The target is the YokE-like PH domain-containing protein from Candidatus Bathyarchaeota archaeon.

Target sequence: MEENEMKETLQEIYIIAKDKNLKIRFFFKGVRYILCINGLIRARDKNFNIVPWSLAFGSKTPYSVLQTISIEKIEVENKDGDIMIFEKLDELISWLKKIRYEK

Starting nanobody, numbered sequentially along the chain: QVQLVESGGGLVQPGGSLRLSCAASGIIFRVALVGWYRQAPGKQRELVARSINRYPTEYADSVKGRFTISRDNDKSTVYLQMNSLKPEDTAVYYCNILSLGGGGFELEDSWGQGTQVTVSS

In silico complex, binder last:
Amino acid sequence: MEENEMKETLQEIYIIAKDKNLKIRFFFKGVRYILCINGLIRARDKNFNIVPWSLAFGSKTPYSVLQTISIEKIEVENKDGDIMIFEKLDELISWLKKIRYEK
Amino acid sequence: QVQLVESGGGLVQPGGSLRLSCAASGIIFRVALVGWYRQAPGKQRELVARSINRYPTEYADSVKGRFTISRDNDKSTVYLQMNSLKPEDTAVYYCNILSLGGGGFELEDSWGQGTQVTVSS
């Protein structure tokens, strides 16, 4: 995915997540740190403790992390505590667009 | 450096029309949440209209059927078409854009400087 397309994609994810009160967790193959969206982006360890971004991902932007590190799974937690699981970013985006139109 | 520049305000008679424009720079516009707010003297700022690309538009009840928000992504510009204007529409109108900050870590609200709309009886 192009850098500009990734930036637009992440912005759309953020706005929908804020509007629908969603928590999103990106798990990466071979990486013990998690990229979490909950009002803002933070890094967490596998026990979900917040860790410094630089420890987890160095100088990479969130865009670069999503472009360059292979996604293992994506968890989306709604306001009721239900969890959806996706394997690919496209699947998450398609689902987010569907729920935006609901209600 | 995000910049929002509103224009199109002015003085108009009741029943008249105006089109407000808000030109944006320094943001990822195409998927931003864009909106118009207004503030009359002595009142709190209130939502007039807001839109995100490809999603239902929200309008304040007092302006439904009279006002239309629209956008031109190629020009990074949001518009508010205001028809059938009434004295109670008199206010400073502000554009607001919610977009991802340059680093990609958090959403940021940006506000224009405001443009005066006066509907004189």

All structures and binding outcomes described here were computed, and none was measured.

## Mutant 1: L107F

L107F in CDR3 caused a large predicted loss relative to the starting design, which remained the reference. The leucine had packed against Y14, I15 and K18 on a target helix. The mutant could not be placed reliably, suggesting that a rigid aromatic ring fitted this patch poorly.

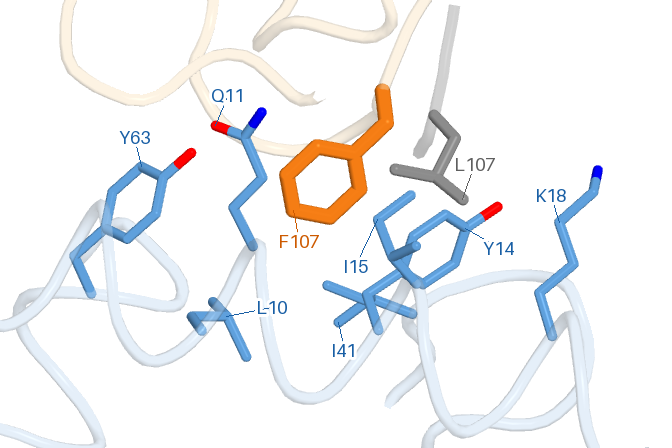
L107F near target Y14, I15 and K18, with the old side chain gray, the new one orange and target residues blue. The close-ups each come from a single predicted structure, whose polar contacts are dashed; only those that persist from model to model count as bonds in the text.

## Mutant 2: R30H, R54W, Y55K, S99A

With R30H, R54W, Y55K and S99A, predicted affinity was higher, and this mutant became the reference. In CDR2, R54 had made a backbone hydrogen bond with target Y101, whereas W54 spread across target I15, I16, R100 and Y101. Y55 had hydrogen-bonded to target E12 and packed against target R100 and Y101; K55 instead formed a salt bridge with target D19.

In CDR1, H30 still touched target E8 but lacked the arginine's salt bridge, and position 99 remained peripheral. The broader packing and new charge pair may have helped, although the mutations were not tested separately.

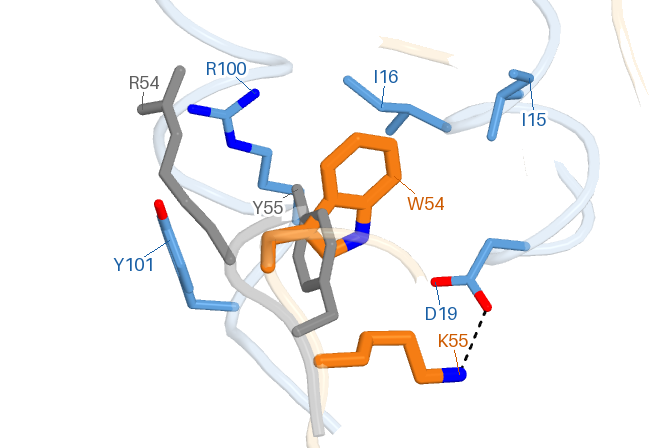
R54W and Y55K near target I15, I16, D19, R100 and Y101, with the old binder superposed on the new pose.

## Mutant 3: F105W

F105W in CDR3 left predicted binding essentially unchanged and was not retained. Both residues paired backbone to backbone with target strand residue I41 and packed against target W53 and P62. Tryptophan lost the packing on I41 and a backbone hydrogen bond with target Y14, with little apparent cost.

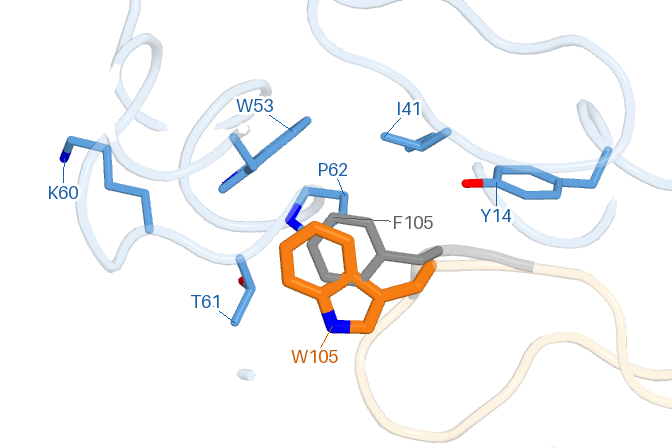
F105W near target Y14, I41, W53 and P62.

## Mutant 4: W54Q

The modelled interaction became much weaker with W54Q, and the reference was kept. No dependable pose emerged. The smaller, polar glutamine probably could not replace the indole ring against target I15, I16, R100 and Y101.

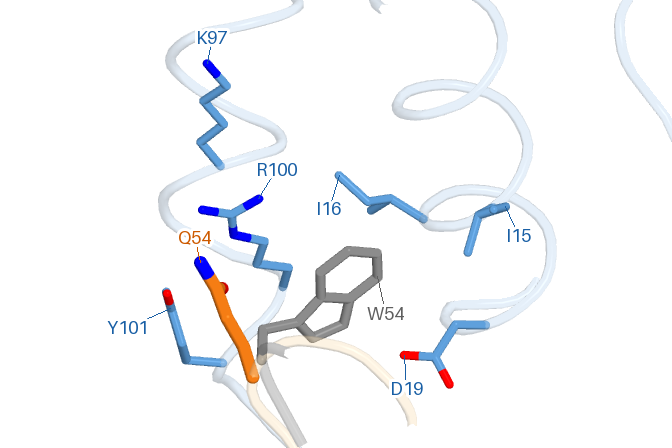
W54Q near target I15, I16, R100 and Y101, superposed on the reference pose.

## Mutant 5: W54G

W54G sharply lowered predicted affinity and was discarded. Glycine removed the side chain that had spanned those same target residues, and the binding mode became uncertain, consistent with the ring serving as an anchor.

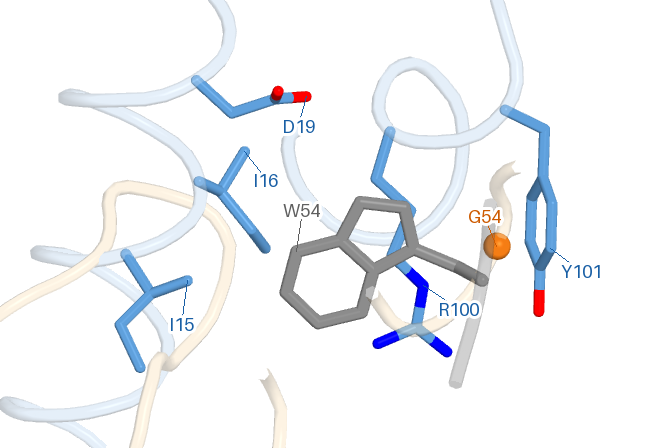
W54G near target I15, I16, R100 and Y101, superposed on the reference pose.

## Mutant 6: I28N

Predicted binding was far weaker with I28N in CDR1, so I28 stayed. Isoleucine had lain against target K7, E8 and Q11. Asparagine kept the backbone hydrogen bond with Q11 but packed only on E8, and binder H30 lost its packing on E8. A polar amide presumably covered the carbon-rich stems of these residues less well.

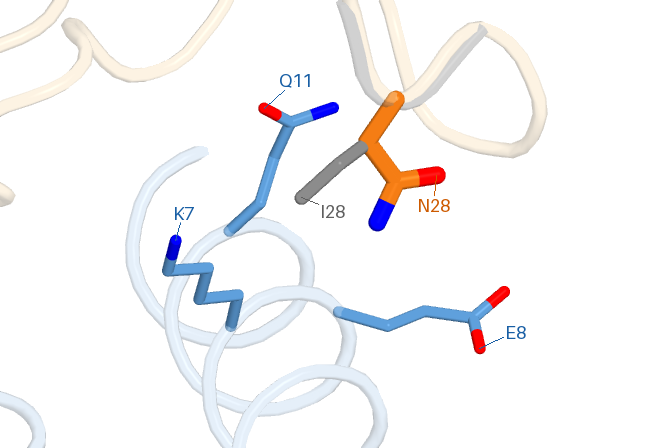
I28N near target K7, E8 and Q11.

## Mutant 7: I52M

I52M in CDR2 gave a predicted gain and entered the reference. Isoleucine had packed on target I15, while methionine only grazed I15 and D19. Binder W54 gained a hydrogen bond to the backbone of target R100, and binder L100 lost its packing on target Y63. The benefit may have been indirect, with flexible methionine letting W54 settle differently.

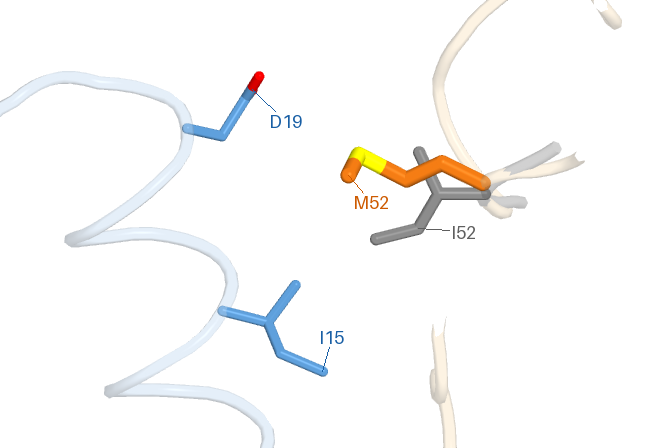
I52M near target I15 and D19.

## Mutant 8: I28T

I28T produced a large predicted loss and was dropped. Like asparagine, threonine kept the backbone hydrogen bond with target Q11 and packing on E8, but no longer packed on K7 or Q11. Binder H30 also lost hydrogen bonds with target Q11 and E12, and binder W54 lost one with target D19. Branching alone apparently could not substitute for isoleucine's nonpolar bulk.

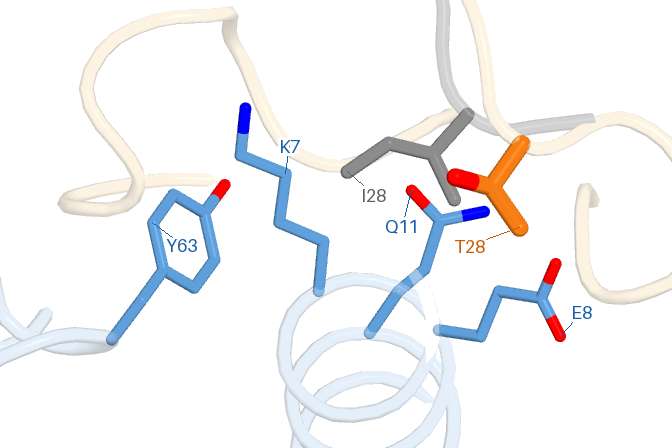
I28T near target K7, E8 and Q11.

## Mutant 9: V31I, M52F, K55R, G102E

Together, V31I, M52F, K55R and G102E made the modelled interaction much weaker, and none was kept. Position 31 shifted from target E12 to E8 and Q11, while binder H30 lost its hydrogen bonds. F52 packed on target D19. R55 preserved the D19 salt bridge but came near the like-charged target K20, and position 102 remained marginal. Disturbance of CDR1 or charge repulsion could have contributed.

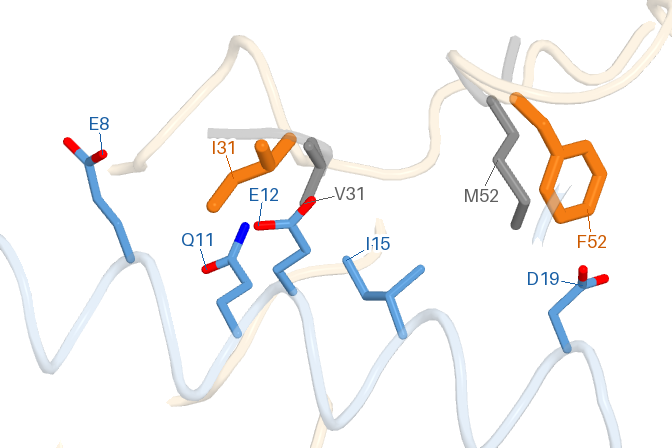
V31I and M52F near target E8, Q11, E12, I15 and D19.

## Mutant 10: I28T, L100F, G103P, G104Y

Predicted affinity fell steeply with I28T, L100F, G103P and G104Y, leaving the reference unchanged. The complex could not be modelled with confidence. Binder L100 had packed against target L10, Q11 and Y14, and both glycines had skimmed target P62 and Y63. Because I28T alone had caused a large predicted loss, the effect of the CDR3 mutations remained unresolved.

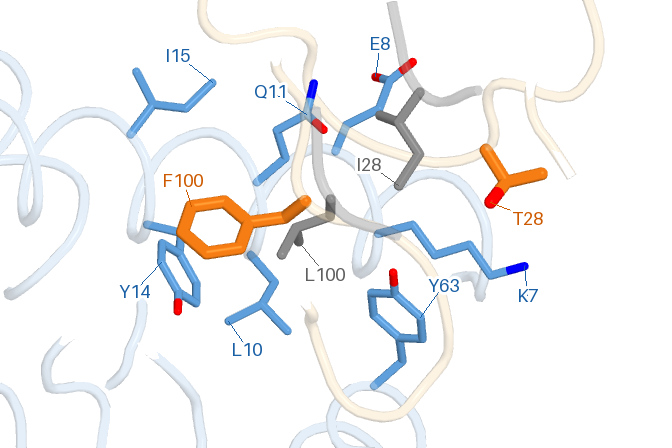
L100F and I28T near target K7, E8, L10, Q11 and Y14, superposed on the reference pose.

## Mutant 11: L98I

L98I in CDR3 made no appreciable difference to predicted binding and was not adopted. Leucine had only brushed target I15 and K18, and isoleucine made no persistent contact, suggesting that little depended on those contacts.

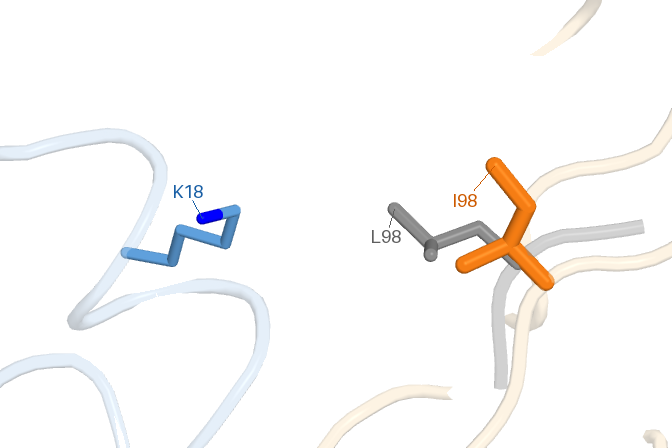
L98I near target K18.

## Mutant 12: A99Q

A large predicted loss followed A99Q in CDR3, and alanine was retained. Both residues made only slight contact with target Q11, so local contacts did not explain the result. Elsewhere, binder V31, L100 and G104 gained contacts, but H30 lost its hydrogen bonds with target Q11 and E12, and W54 its bond with target D19. The longer side chain may have shifted the loops.

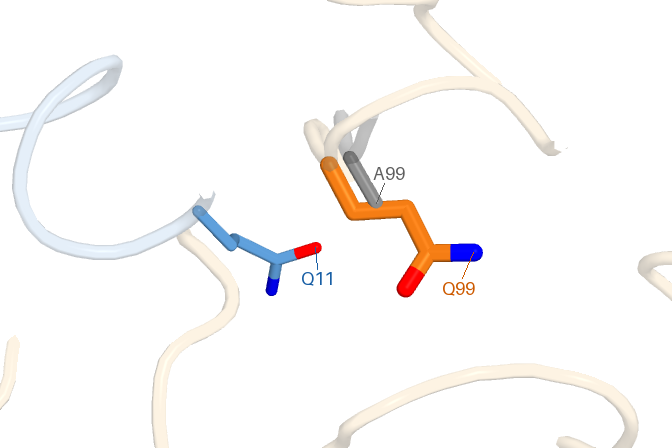
A99Q near target Q11.

## Mutant 13: L107I

With L107I, predicted binding was much weaker, and the reference stood. No reliable pose was found to replace leucine's packing on target Y14, I15 and K18. As both an isomer and phenylalanine had fared poorly, shape probably mattered here beyond hydrophobicity.

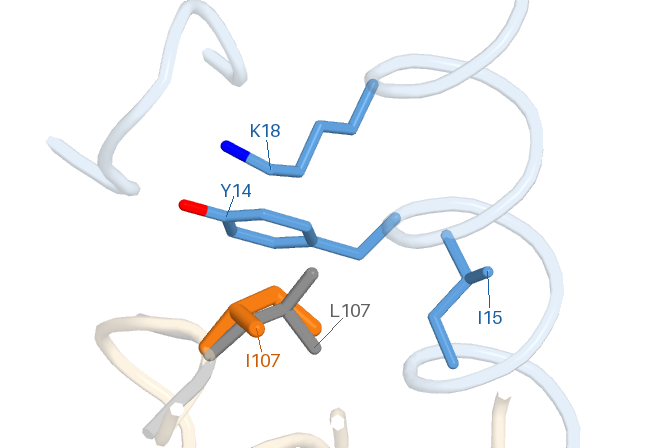
L107I near target Y14, I15 and K18.

## Mutant 14: W54T

W54T greatly weakened the modelled interaction and was set aside. Threonine packed only on target R100, giving up tryptophan's packing on target I15, I16 and Y101 and its hydrogen bonds to D19 and the R100 backbone. Binder I28 and H30 also lost contacts. Threonine was presumably too short to span the site.

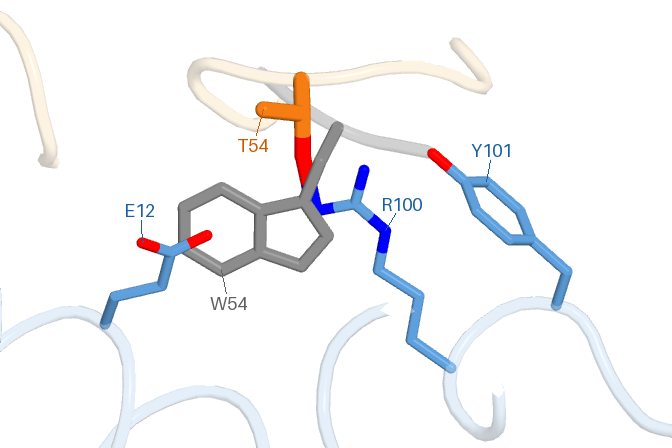
W54T near target E12, R100 and Y101, with the old binder superposed on the new pose.

## Mutant 15: H30R, N53R, W54R, K55Y

The combination of H30R, N53R, W54R and K55Y gave far lower predicted affinity and was not carried forward. Binder R30 and R53 formed salt bridges with target E8 and E12, respectively, but the H30 hydrogen bonds disappeared. R54 gave up the tryptophan contacts and lay against the like-charged target K97, while Y55 traded the D19 salt bridge for packing on target R100. The added charge pairs apparently did not offset these losses.

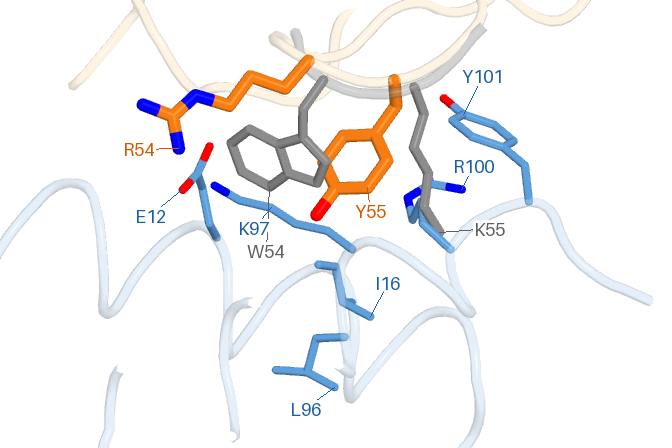
W54R and K55Y near target E12, I16, K97, R100 and Y101, with the old binder superposed on the new pose.

## Mutant 16: F29Y

F29Y in CDR1 led to a large predicted loss, so phenylalanine stayed. The mutant had no well-defined pose. F29 had scarcely contacted target Q11, and its interface role did not account for such sensitivity to one added hydroxyl.

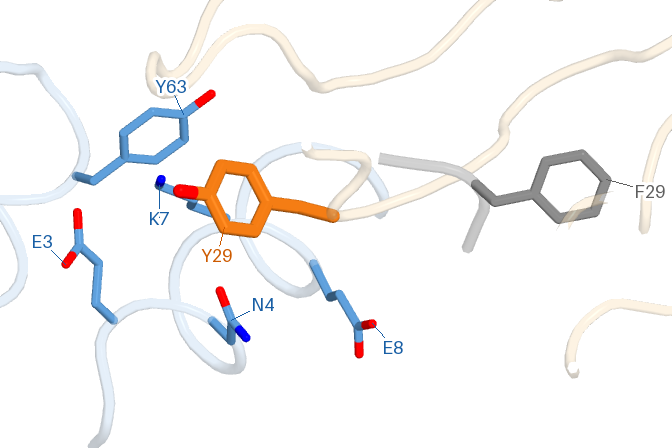
F29Y near target N4, K7, E8 and Y63, superposed on the reference pose.

## Mutant 17: A99N, G104L, F105I, L107F

Predicted binding weakened sharply with A99N, G104L, F105I and L107F, and the reference was again kept. No trustworthy pose was obtained. Binder A99 and G104 had been peripheral, whereas F105 had packed on target I41, W53 and P62. L107F alone had produced a similar predicted loss in the starting design, so the other mutations could not be judged individually.

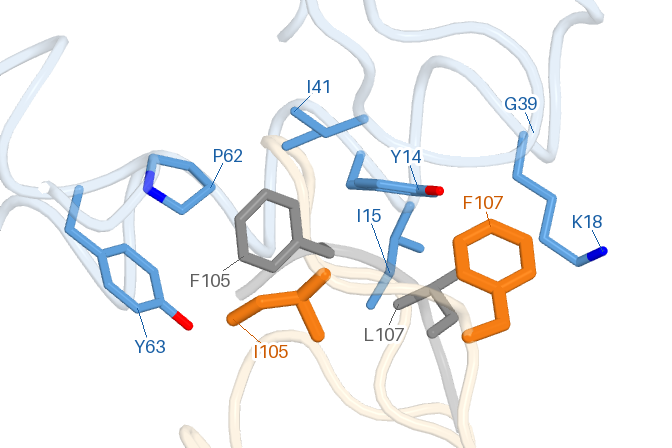
L107F and F105I near target Y14, I15, K18, I41 and P62, superposed on the reference pose.

## Mutant 18: F29N

F29N made predicted affinity much lower and was discarded. As with tyrosine, the pose was uncertain. Given its slight contact with target Q11, phenylalanine may have served mainly to hold CDR1 in shape, a role that more polar residues could fill poorly.

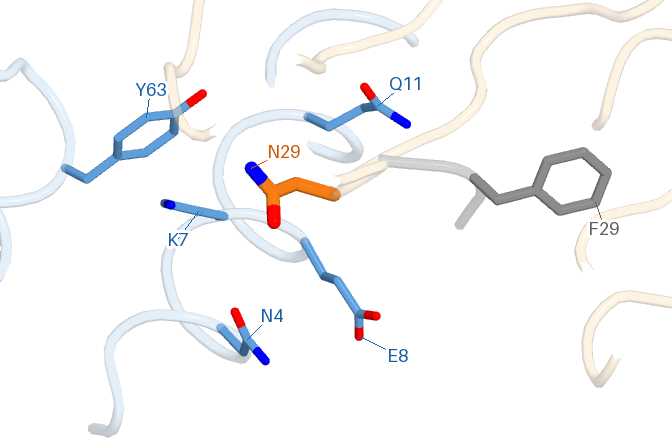
F29N near target K7, E8 and Q11, superposed on the reference pose.

## Mutant 19: L33I

The modelled interaction became stronger with L33I in CDR1, which joined the reference. Leucine had only grazed target I15, whereas isoleucine packed against it. Branching nearer the backbone probably brought nonpolar surface closer to this hydrophobic residue.

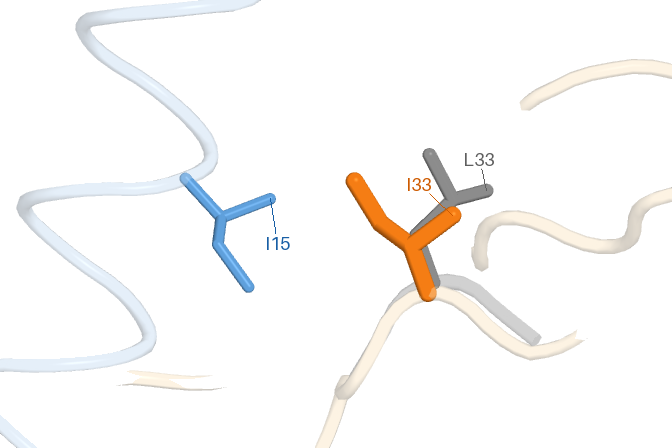
L33I near target I15.

## Final design and target preferences

The best design was mutant 19, carrying R30H, L33I, I52M, R54W, Y55K and S99A. Its interface was modelled with confidence, and its predicted binding was much stronger than that of the starting design.

Final sequence: QVQLVESGGGLVQPGGSLRLSCAASGIIFHVAIVGWYRQAPGKQRELVARSMNWKPTEYADSVKGRFTISRDNDKSTVYLQMNSLKPEDTAVYYCNILALGGGGFELEDSWGQGTQVTVSS

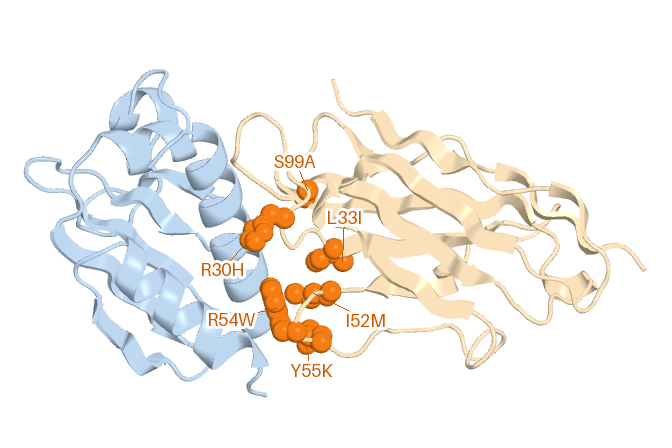
The final complex, with the target pale blue, the binder pale orange and side chains differing from the start as orange spheres.

The predictions favored close nonpolar packing along the target helix from K7 to D19. On the binder, this meant isoleucine at 28 against K7, E8 and Q11, isoleucine at 33 against I15, and leucine at 107 against Y14, I15 and K18. Binder L100 covered target L10, Q11 and Y14. Tryptophan at binder position 54 linked this helix to target R100 and Y101, and methionine was preferred over isoleucine at 52. Either phenylalanine or tryptophan served at binder position 105, beside target I41, W53 and P62.

The favored polar contacts were binder H30 with target Q11 and E12, and binder K55 with target D19, although neither residue was tested alone. The predictions argued against polar residues at binder positions 28 and 29, smaller replacements for W54, phenylalanine or isoleucine at 107, and glutamine in place of the small residue at 99.